Student: What is the target, and where does the binder sit?

Tutor: It is a Bacillus antitoxin SocA-like Panacea domain-containing protein, possibly just one domain of it. The site is a helical surface and the neighbouring C-terminal tail. All structures and binding effects here come from computation, not measurement.

Student: The target sequence is: MEMVYSALEVAKWFLVRNNAAINEFGSENLTHLKLQKLMYYAQGIHLAYTSEELFSDELFAWEHGPVAPRVYEEYKGNREILFKPTEDDLNIFKHVQSKEVTRNVLEVVYEHYGKYSAWHLRNMTHDERPWLETQLNDVIDKDLIREFFEAEVLEGNE

The starting minibinder is: GYAEEVKRLLDEIKNDPEKRRETLKKLKKVKSKKKKEAEKEGSPKANKLAFDISFNLVVILLILKAIGEGDEKSVEFLVRMLVTHALKVLRRNS

Here is the predicted structure of the unmutated complex.
């Protein structure tokens, strides 16, 4: 059975992962906007390759793209998230990291999508079916996310 | 095709740590160059192929890391991911 996480647990994976990159390479802090876009792409990639959700929380079509509101509430206030990992955060990271499918999807998303600016990713979401086909402030249908990402990344076996 | 060439490369470096290290250096350089090009363009449409190739490069780097760590389950999953996406990219551009 596939483990499903909360959106906040996945967000903490990204924040701990990025903290390691800050310490090792001097990478930038994640912004709130960028974190939300990485969350969306992680859910989409995971749905496409496994047919299962990565996290149970709904994504909503907000003005600047898909958003998990619980993650927004946790980190709202500043554009950059000044993240200092606690022991609990590291335990959450290890928990999420423990399954090979999960950690590899998250690493692919962090490395590939994470190289783009928050605004570039935001603009990408505005050209994609999940956001375009959802009324502003409504829940983005999880099946729509899955269908869009399958079409983008999977071999077309018709 | 592209997927077959990827499998051939992985077979070549499977048991050669020196070639793995050299290949990782090359791929990191290509990844850095593609990052700069993506930032300059500002339009995903104009660089769709470059975007797709960058995805494949990231997956290849993760495969090489998983091989070096002896993480066979990750290798199996990531190779499937790479082959599937490489075939899609080839279809999209044929």
């Amino acid at each position: 059975m596939e483990m499903v996480y909360s959106a906040l647990e996945v967000a903490k994976w990204f924040l701990v992962r990025n903290n390691a990159a800050i310490n090792e390479f001097g990478s930038e802090n994640l912004t709130h906007l960028k974190l939300q876009k990485l969350m969306y792409y992680a859910q989409g990639i995971h749905l496409a390759y496994t047919s299962e959700e990565l996290f149970s929380d709904e994504l909503f079509a907000w003005e600047h793209g898909p958003v998990a509101p619980r993650v927004y509430e946790e980190y709202k206030g500043n554009r950059e998230i000044l993240f200092k990992p606690t022991e609990d955060d590291l335990n959450i990271f290890k928990h999420v990291q423990s399954k090979e499918v999960t950690r590899n999807v998250l690493e692919v998303v962090y490395e590939h999508y994470g190289k783009y600016s928050a605004w570039h990713l935001r603009n990408m979401t505005h050209d994609e079916r999940p956001w375009l086909e959802t009324q502003l402030n409504d829940v983005i249908d999880k099946d729509l996310i899955r269908e869009f990402f399958e079409a983008e990344v999977l071999e077309g076996n018709e | 095709g592209y997927a077959e060439e990827v499998k051939r490369l992985l077979d070549e470096i499977k048991n050669d740590p020196e070639k793995r290290r050299e290949t990782l250096k090359k791929l990191k350089k290509v990844k850095s160059k593609k990052k700069k090009e993506a930032e300059k363009e500002g339009s995903p449409k104009a660089n769709k192929l470059a975007f797709d190739i960058s995805f494949n490069l990231v997956v290849i780097l993760l495969i090489l890391k998983a091989i070096g760590e002896g993480d066979e389950k990750s290798v199996e999953f990531l190779v499937r991911m790479l082959v599937t996406h490489a075939l899609k990219v080839l279809r999209r551009n044929s």

I'll name changes by binder position. What about K35A/P44F? K35 in helix 2 rests against target K115, while P44 in helix 3 has no regular partner.

Tutor: The pair is predicted to be neutral, so the start remains the working design. A35 only grazes target K115 and Y116, and F44 settles against Y116 and M124. A gain and a loss may cancel.

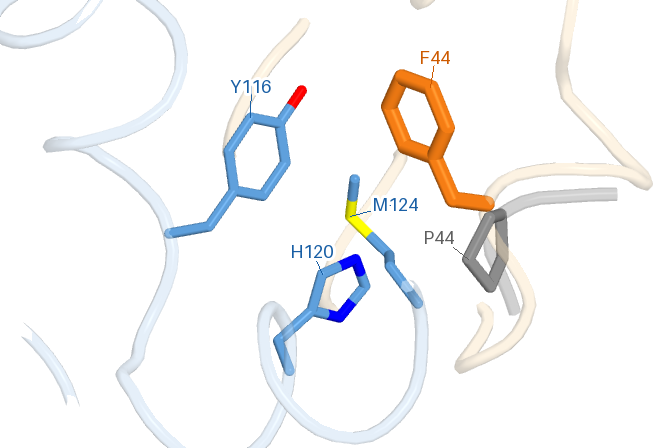
P44F beside target Y116, H120 and M124, with the old side chain gray, the new one orange and target residues blue. The close-ups each come from a single predicted structure, whose polar contacts are dashed; some don't hold up in repeat predictions, and the text doesn't count them.

Student: M81 in helix 4 lies against target Y49 and V108. What does M81A do?

Tutor: Predicted affinity is much lower, and no reliable binding position emerges. Alanine probably leaves a hollow where methionine fills a hydrophobic space.

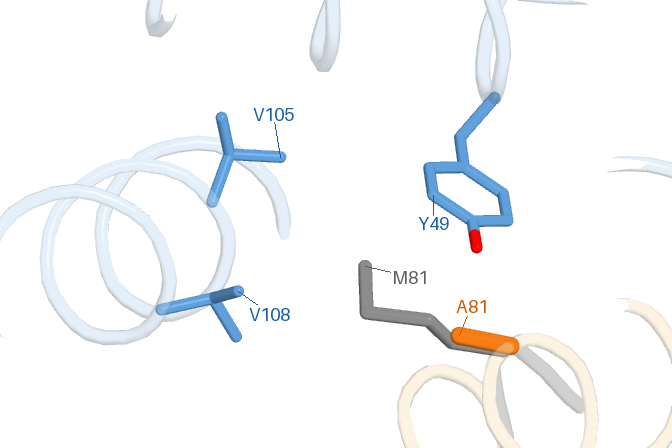
M81A with target Y49, V105 and V108.

Student: And L87D, further along helix 4, where leucine touches target E155?

Tutor: It is inferior by the score. D87 holds no lasting contact, plausibly because it gives up packing and brings a negative charge toward the acidic tail.

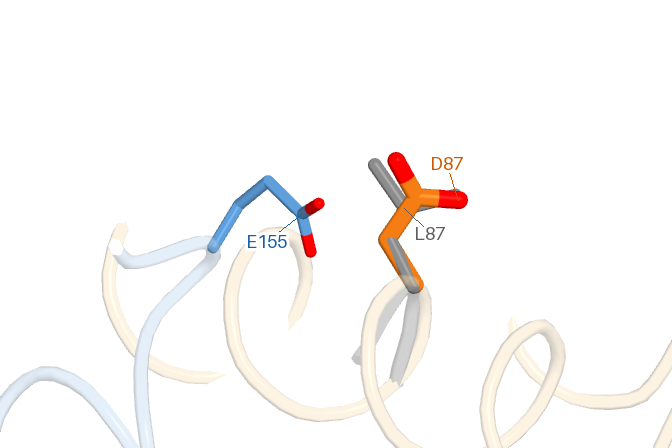
L87D with target E155.

Student: Neighbouring K88 hydrogen-bonds to the target's A151 backbone and lies along E152 through E155. How does K88R fare?

Tutor: The modelled interaction is about as strong as before, and lysine stays. Arginine merely brushes target A48, E150, L154 and E155, but binder F77, T84 and H85 pick up packing that may compensate.

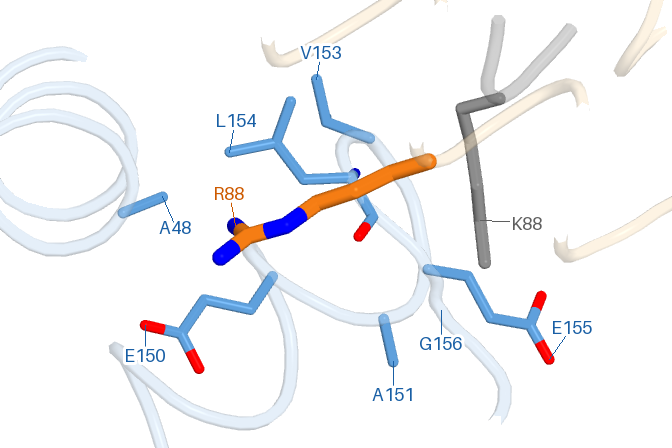
K88R with target A48 and tail residues including A151, L154 and E155.

Student: In helix 3, F55 presses on target V108 and H112. What happens with F55W?

Tutor: The predicted effect is strongly negative. Tryptophan keeps those partners and reaches target I45 and Y49, while binder R92 loses its hydrogen bond to the E152 backbone. The contacts hardly explain so large a drop; perhaps the bigger ring strains the fit.

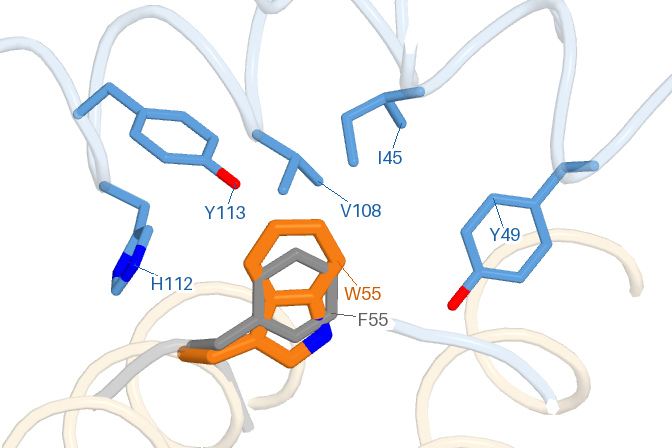
W55 from F55W among target I45, Y49, V108, H112 and Y113.

Student: Next door, S54 hydrogen-bonds to target H112 and K115. What about S54D?

Tutor: Predicted affinity is higher, and this becomes the working design. Aspartate keeps the H112 hydrogen bond, packs against both residues and forms a salt bridge with K115, so charge pairing is the likely benefit. Binder G42 also gains a backbone hydrogen bond to target H120, and P44 meets Y116 and M124.

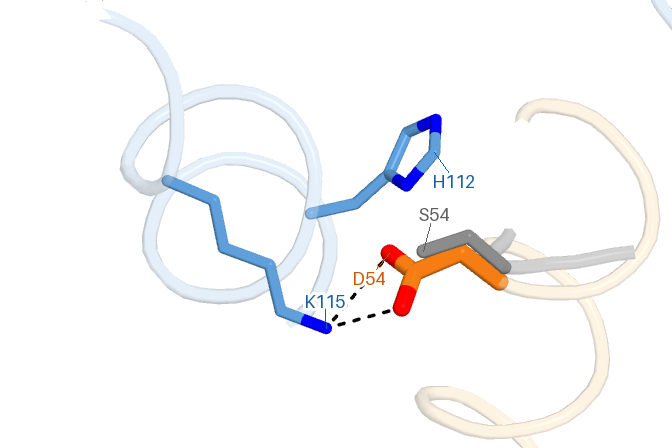
S54D with target H112 and K115.

Student: A46, also in helix 3, has no consistent target contact. Does A46S matter?

Tutor: It leaves the score essentially level and is not kept. Serine finds no steady partner either.

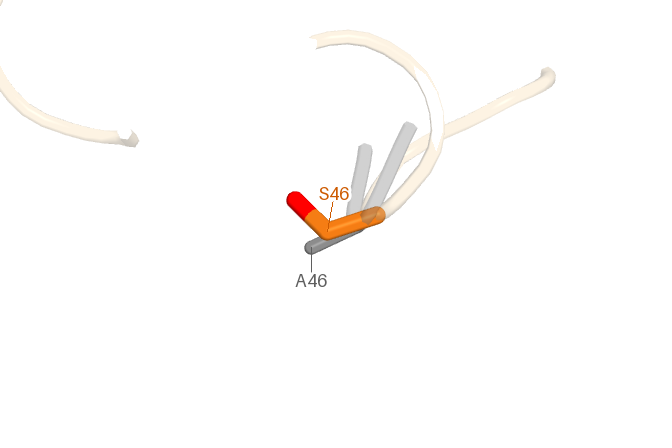
A46S, with no target residue near enough to draw.

Student: S74 in helix 4 starts out hydrogen-bonded to target R103 and N104. And S74Q?

Tutor: The modelled interaction gets far weaker, with no dependable docking. Glutamine can hydrogen-bond too, but is probably too long for this close approach.

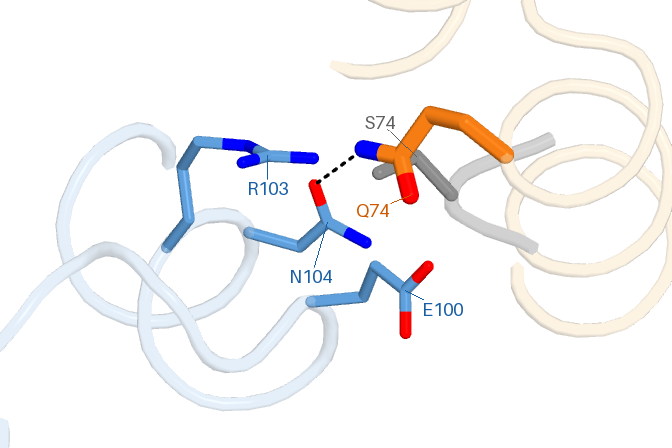
S74Q with target E100, R103 and N104.

Student: What about D54L/F55Q? D54 engages target H112 and K115, and F55 now touches Y49, V108 and H112.

Tutor: Together they are predicted to be severely deleterious, and the binder's placement becomes uncertain. Losing the salt bridge, the aromatic packing or both could be responsible.

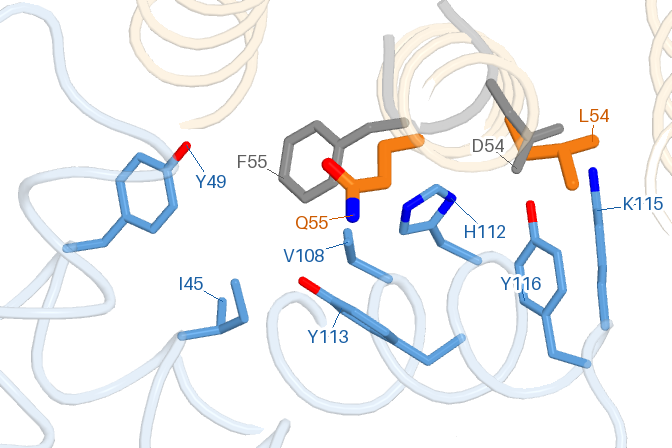
D54L/F55Q laid onto the earlier design's pose, with target residues including Y49, V108, H112 and K115.

Student: Then F77K/R91Y in helix 4? F77 nestles among target Y49, V101, N104 and V105, while R91 currently has no stable contact.

Tutor: This variant is far inferior by the score and has no trustworthy pose. I suspect the charge placed in a largely hydrophobic patch, though the tyrosine could contribute.

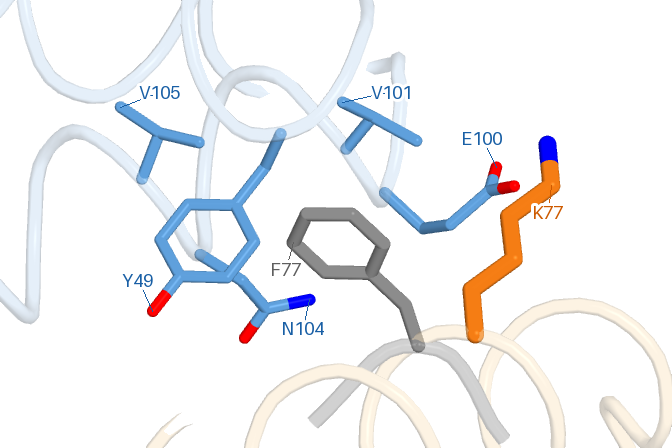
F77K laid onto the earlier design's pose, with target Y49, E100, V101, N104 and V105.

Student: K35 now just skims target S27 and K115. What does K35R give?

Tutor: Predicted affinity hardly moves, so lysine remains. Arginine has no persistent partner. Elsewhere, binder R92 gains a salt bridge with target E152, but contacts with Y116 and H120 are lost, and binder K31 comes near the like-charged K115.

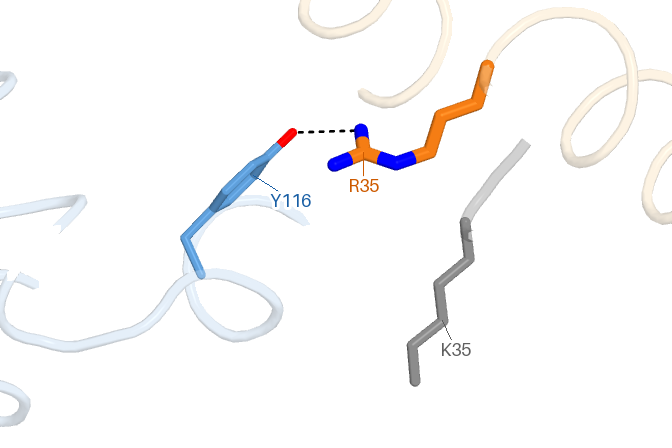
K35R near target Y116, with the old binder laid onto the new pose.

Student: And F51T/K88H? F51 in helix 3 sits among target H112, Y113, Y116 and M124, and K88 still contacts A151 through E155.

Tutor: The predicted effect is negative. Threonine scarcely reaches H112 and Y116, whereas histidine still packs along the tail and hydrogen-bonds to the E152 and E155 backbone. That points toward the missing phenyl ring, but neither change is tested alone.

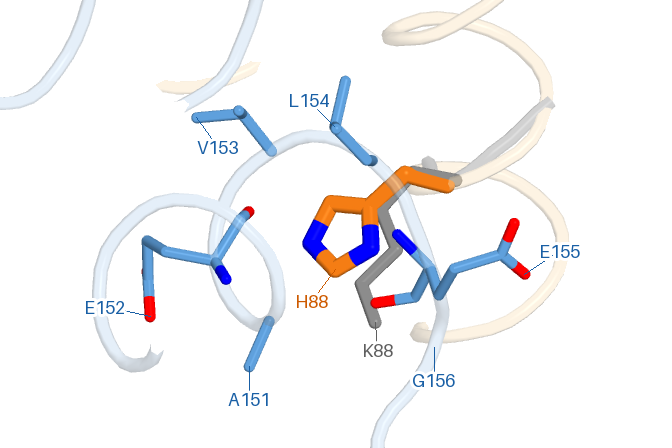
K88H with the target tail from A151 to G156.

Student: How about D71W/R80Y? D71, in the loop before helix 4, makes a salt bridge with target R103, and R80 in that helix lightly touches Y49.

Tutor: The modelled interaction gets stronger, and both changes join the working design. W71 lies against R103, perhaps in a cation–π interaction, and Y80 packs against Y49. Binder S74 gains hydrogen bonds to target E100, while G42 and P44 lose their contacts. The added aromatic surface probably helps, but the credit cannot be divided.

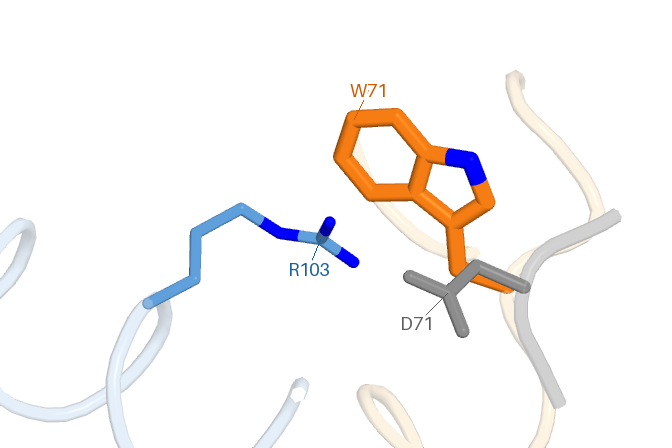
D71W with target R103.

Student: F55 touches target Y49, V108 and H112, and its backbone hydrogen-bonds to H112. What of F55Y?

Tutor: Predicted affinity is drastically lower, with no convincing bound arrangement. The extra hydroxyl may have neither room nor a partner. Together with the tryptophan result, this suggests a space closely matched to phenylalanine.

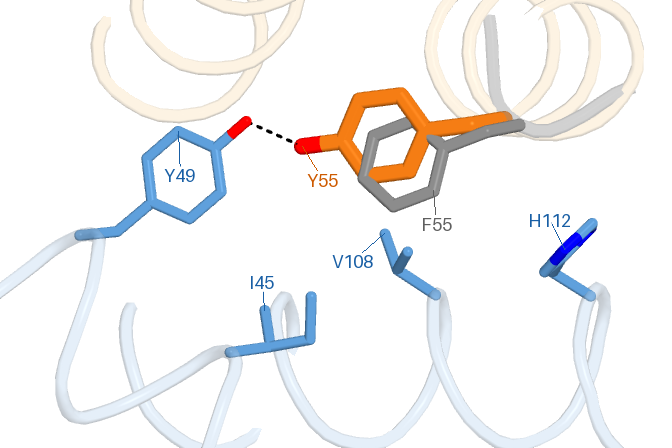
F55Y with target I45, Y49, V108 and H112.

Student: K31 in helix 2 initially pairs with target E111, but now rests against the like-charged K115. What does K31L do?

Tutor: It is predicted to be beneficial and enters the working design. Leucine makes no steady target contact, so relief of repulsion is a possible reason, although binder K35 now sits near K115. Binder F55 also reaches target I45, and M81 gains a backbone hydrogen bond to Y49.

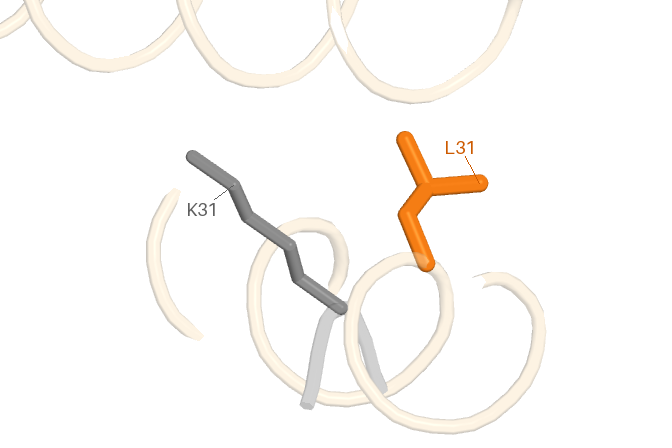
K31L, with the old binder laid onto the new pose and no target residue close enough to draw.

Student: L78 in helix 4 leans on target N104. And L78F?

Tutor: Neither version is clearly superior by the score, so leucine stays. The ring adds contact with target V108, but binder M81 loses its hydrogen bond to Y49, possibly an even trade.

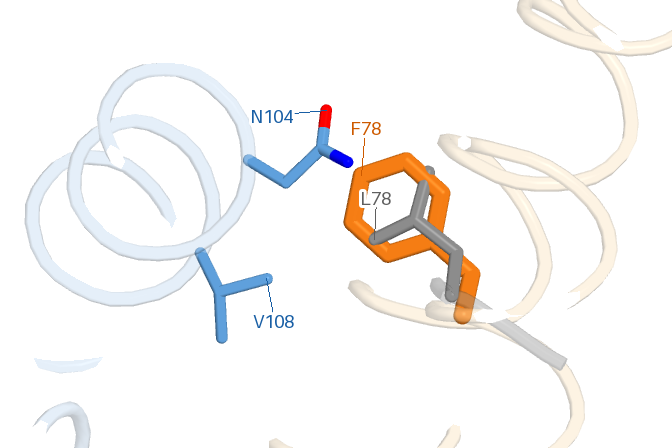
L78F with target N104 and V108.

Student: R91 now forms a salt bridge with target E158. What about R91K?

Tutor: The predicted effect is negligible, and arginine is retained. Lysine makes only glancing contact with target G156 and E158, and binder T84 loses its backbone hydrogen bond to E155. These tail interactions seem to count for little.

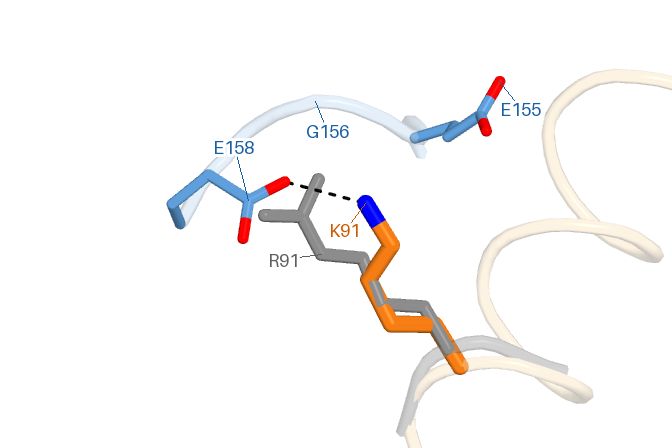
R91K with target E155, G156 and E158.

Student: Which design comes out best overall?

Tutor: The one carrying K31L/S54D/D71W/R80Y. Its predicted affinity is far higher than the start's, and its interface is modelled with confidence.

Its sequence is: GYAEEVKRLLDEIKNDPEKRRETLKKLKKVLSKKKKEAEKEGSPKANKLAFDIDFNLVVILLILKAIGEGWEKSVEFLVYMLVTHALKVLRRNS

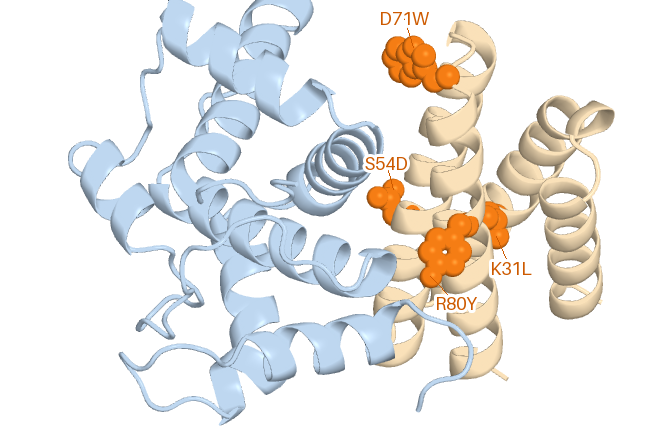
The final complex, with the target pale blue, the binder pale orange and side chains that differ from the start as orange spheres.

Student: So what does this target want from a binder?

Tutor: The predictions favor a snug hydrophobic core from helices 3 and 4: F55 against target I45, V108 and H112, and M81 against Y49 and V108. F51 and F77 probably belong to it too, though each is changed only in a pair.

Around that core, they favor an acid at binder position 54 facing target K115, a small polar residue at 74 near N104, and leucine over aspartate at 87 beside E155. Aromatics at 71 and 80, against target R103 and Y49, are favored together. Positions 35, 46, 78, 88 and 91 tolerate the conservative changes tried.

They disfavor enlarging binder residues 55 or 74, shrinking 81 and, more tentatively, putting a charge at 77 or leaving a lysine at 31 close to target K115.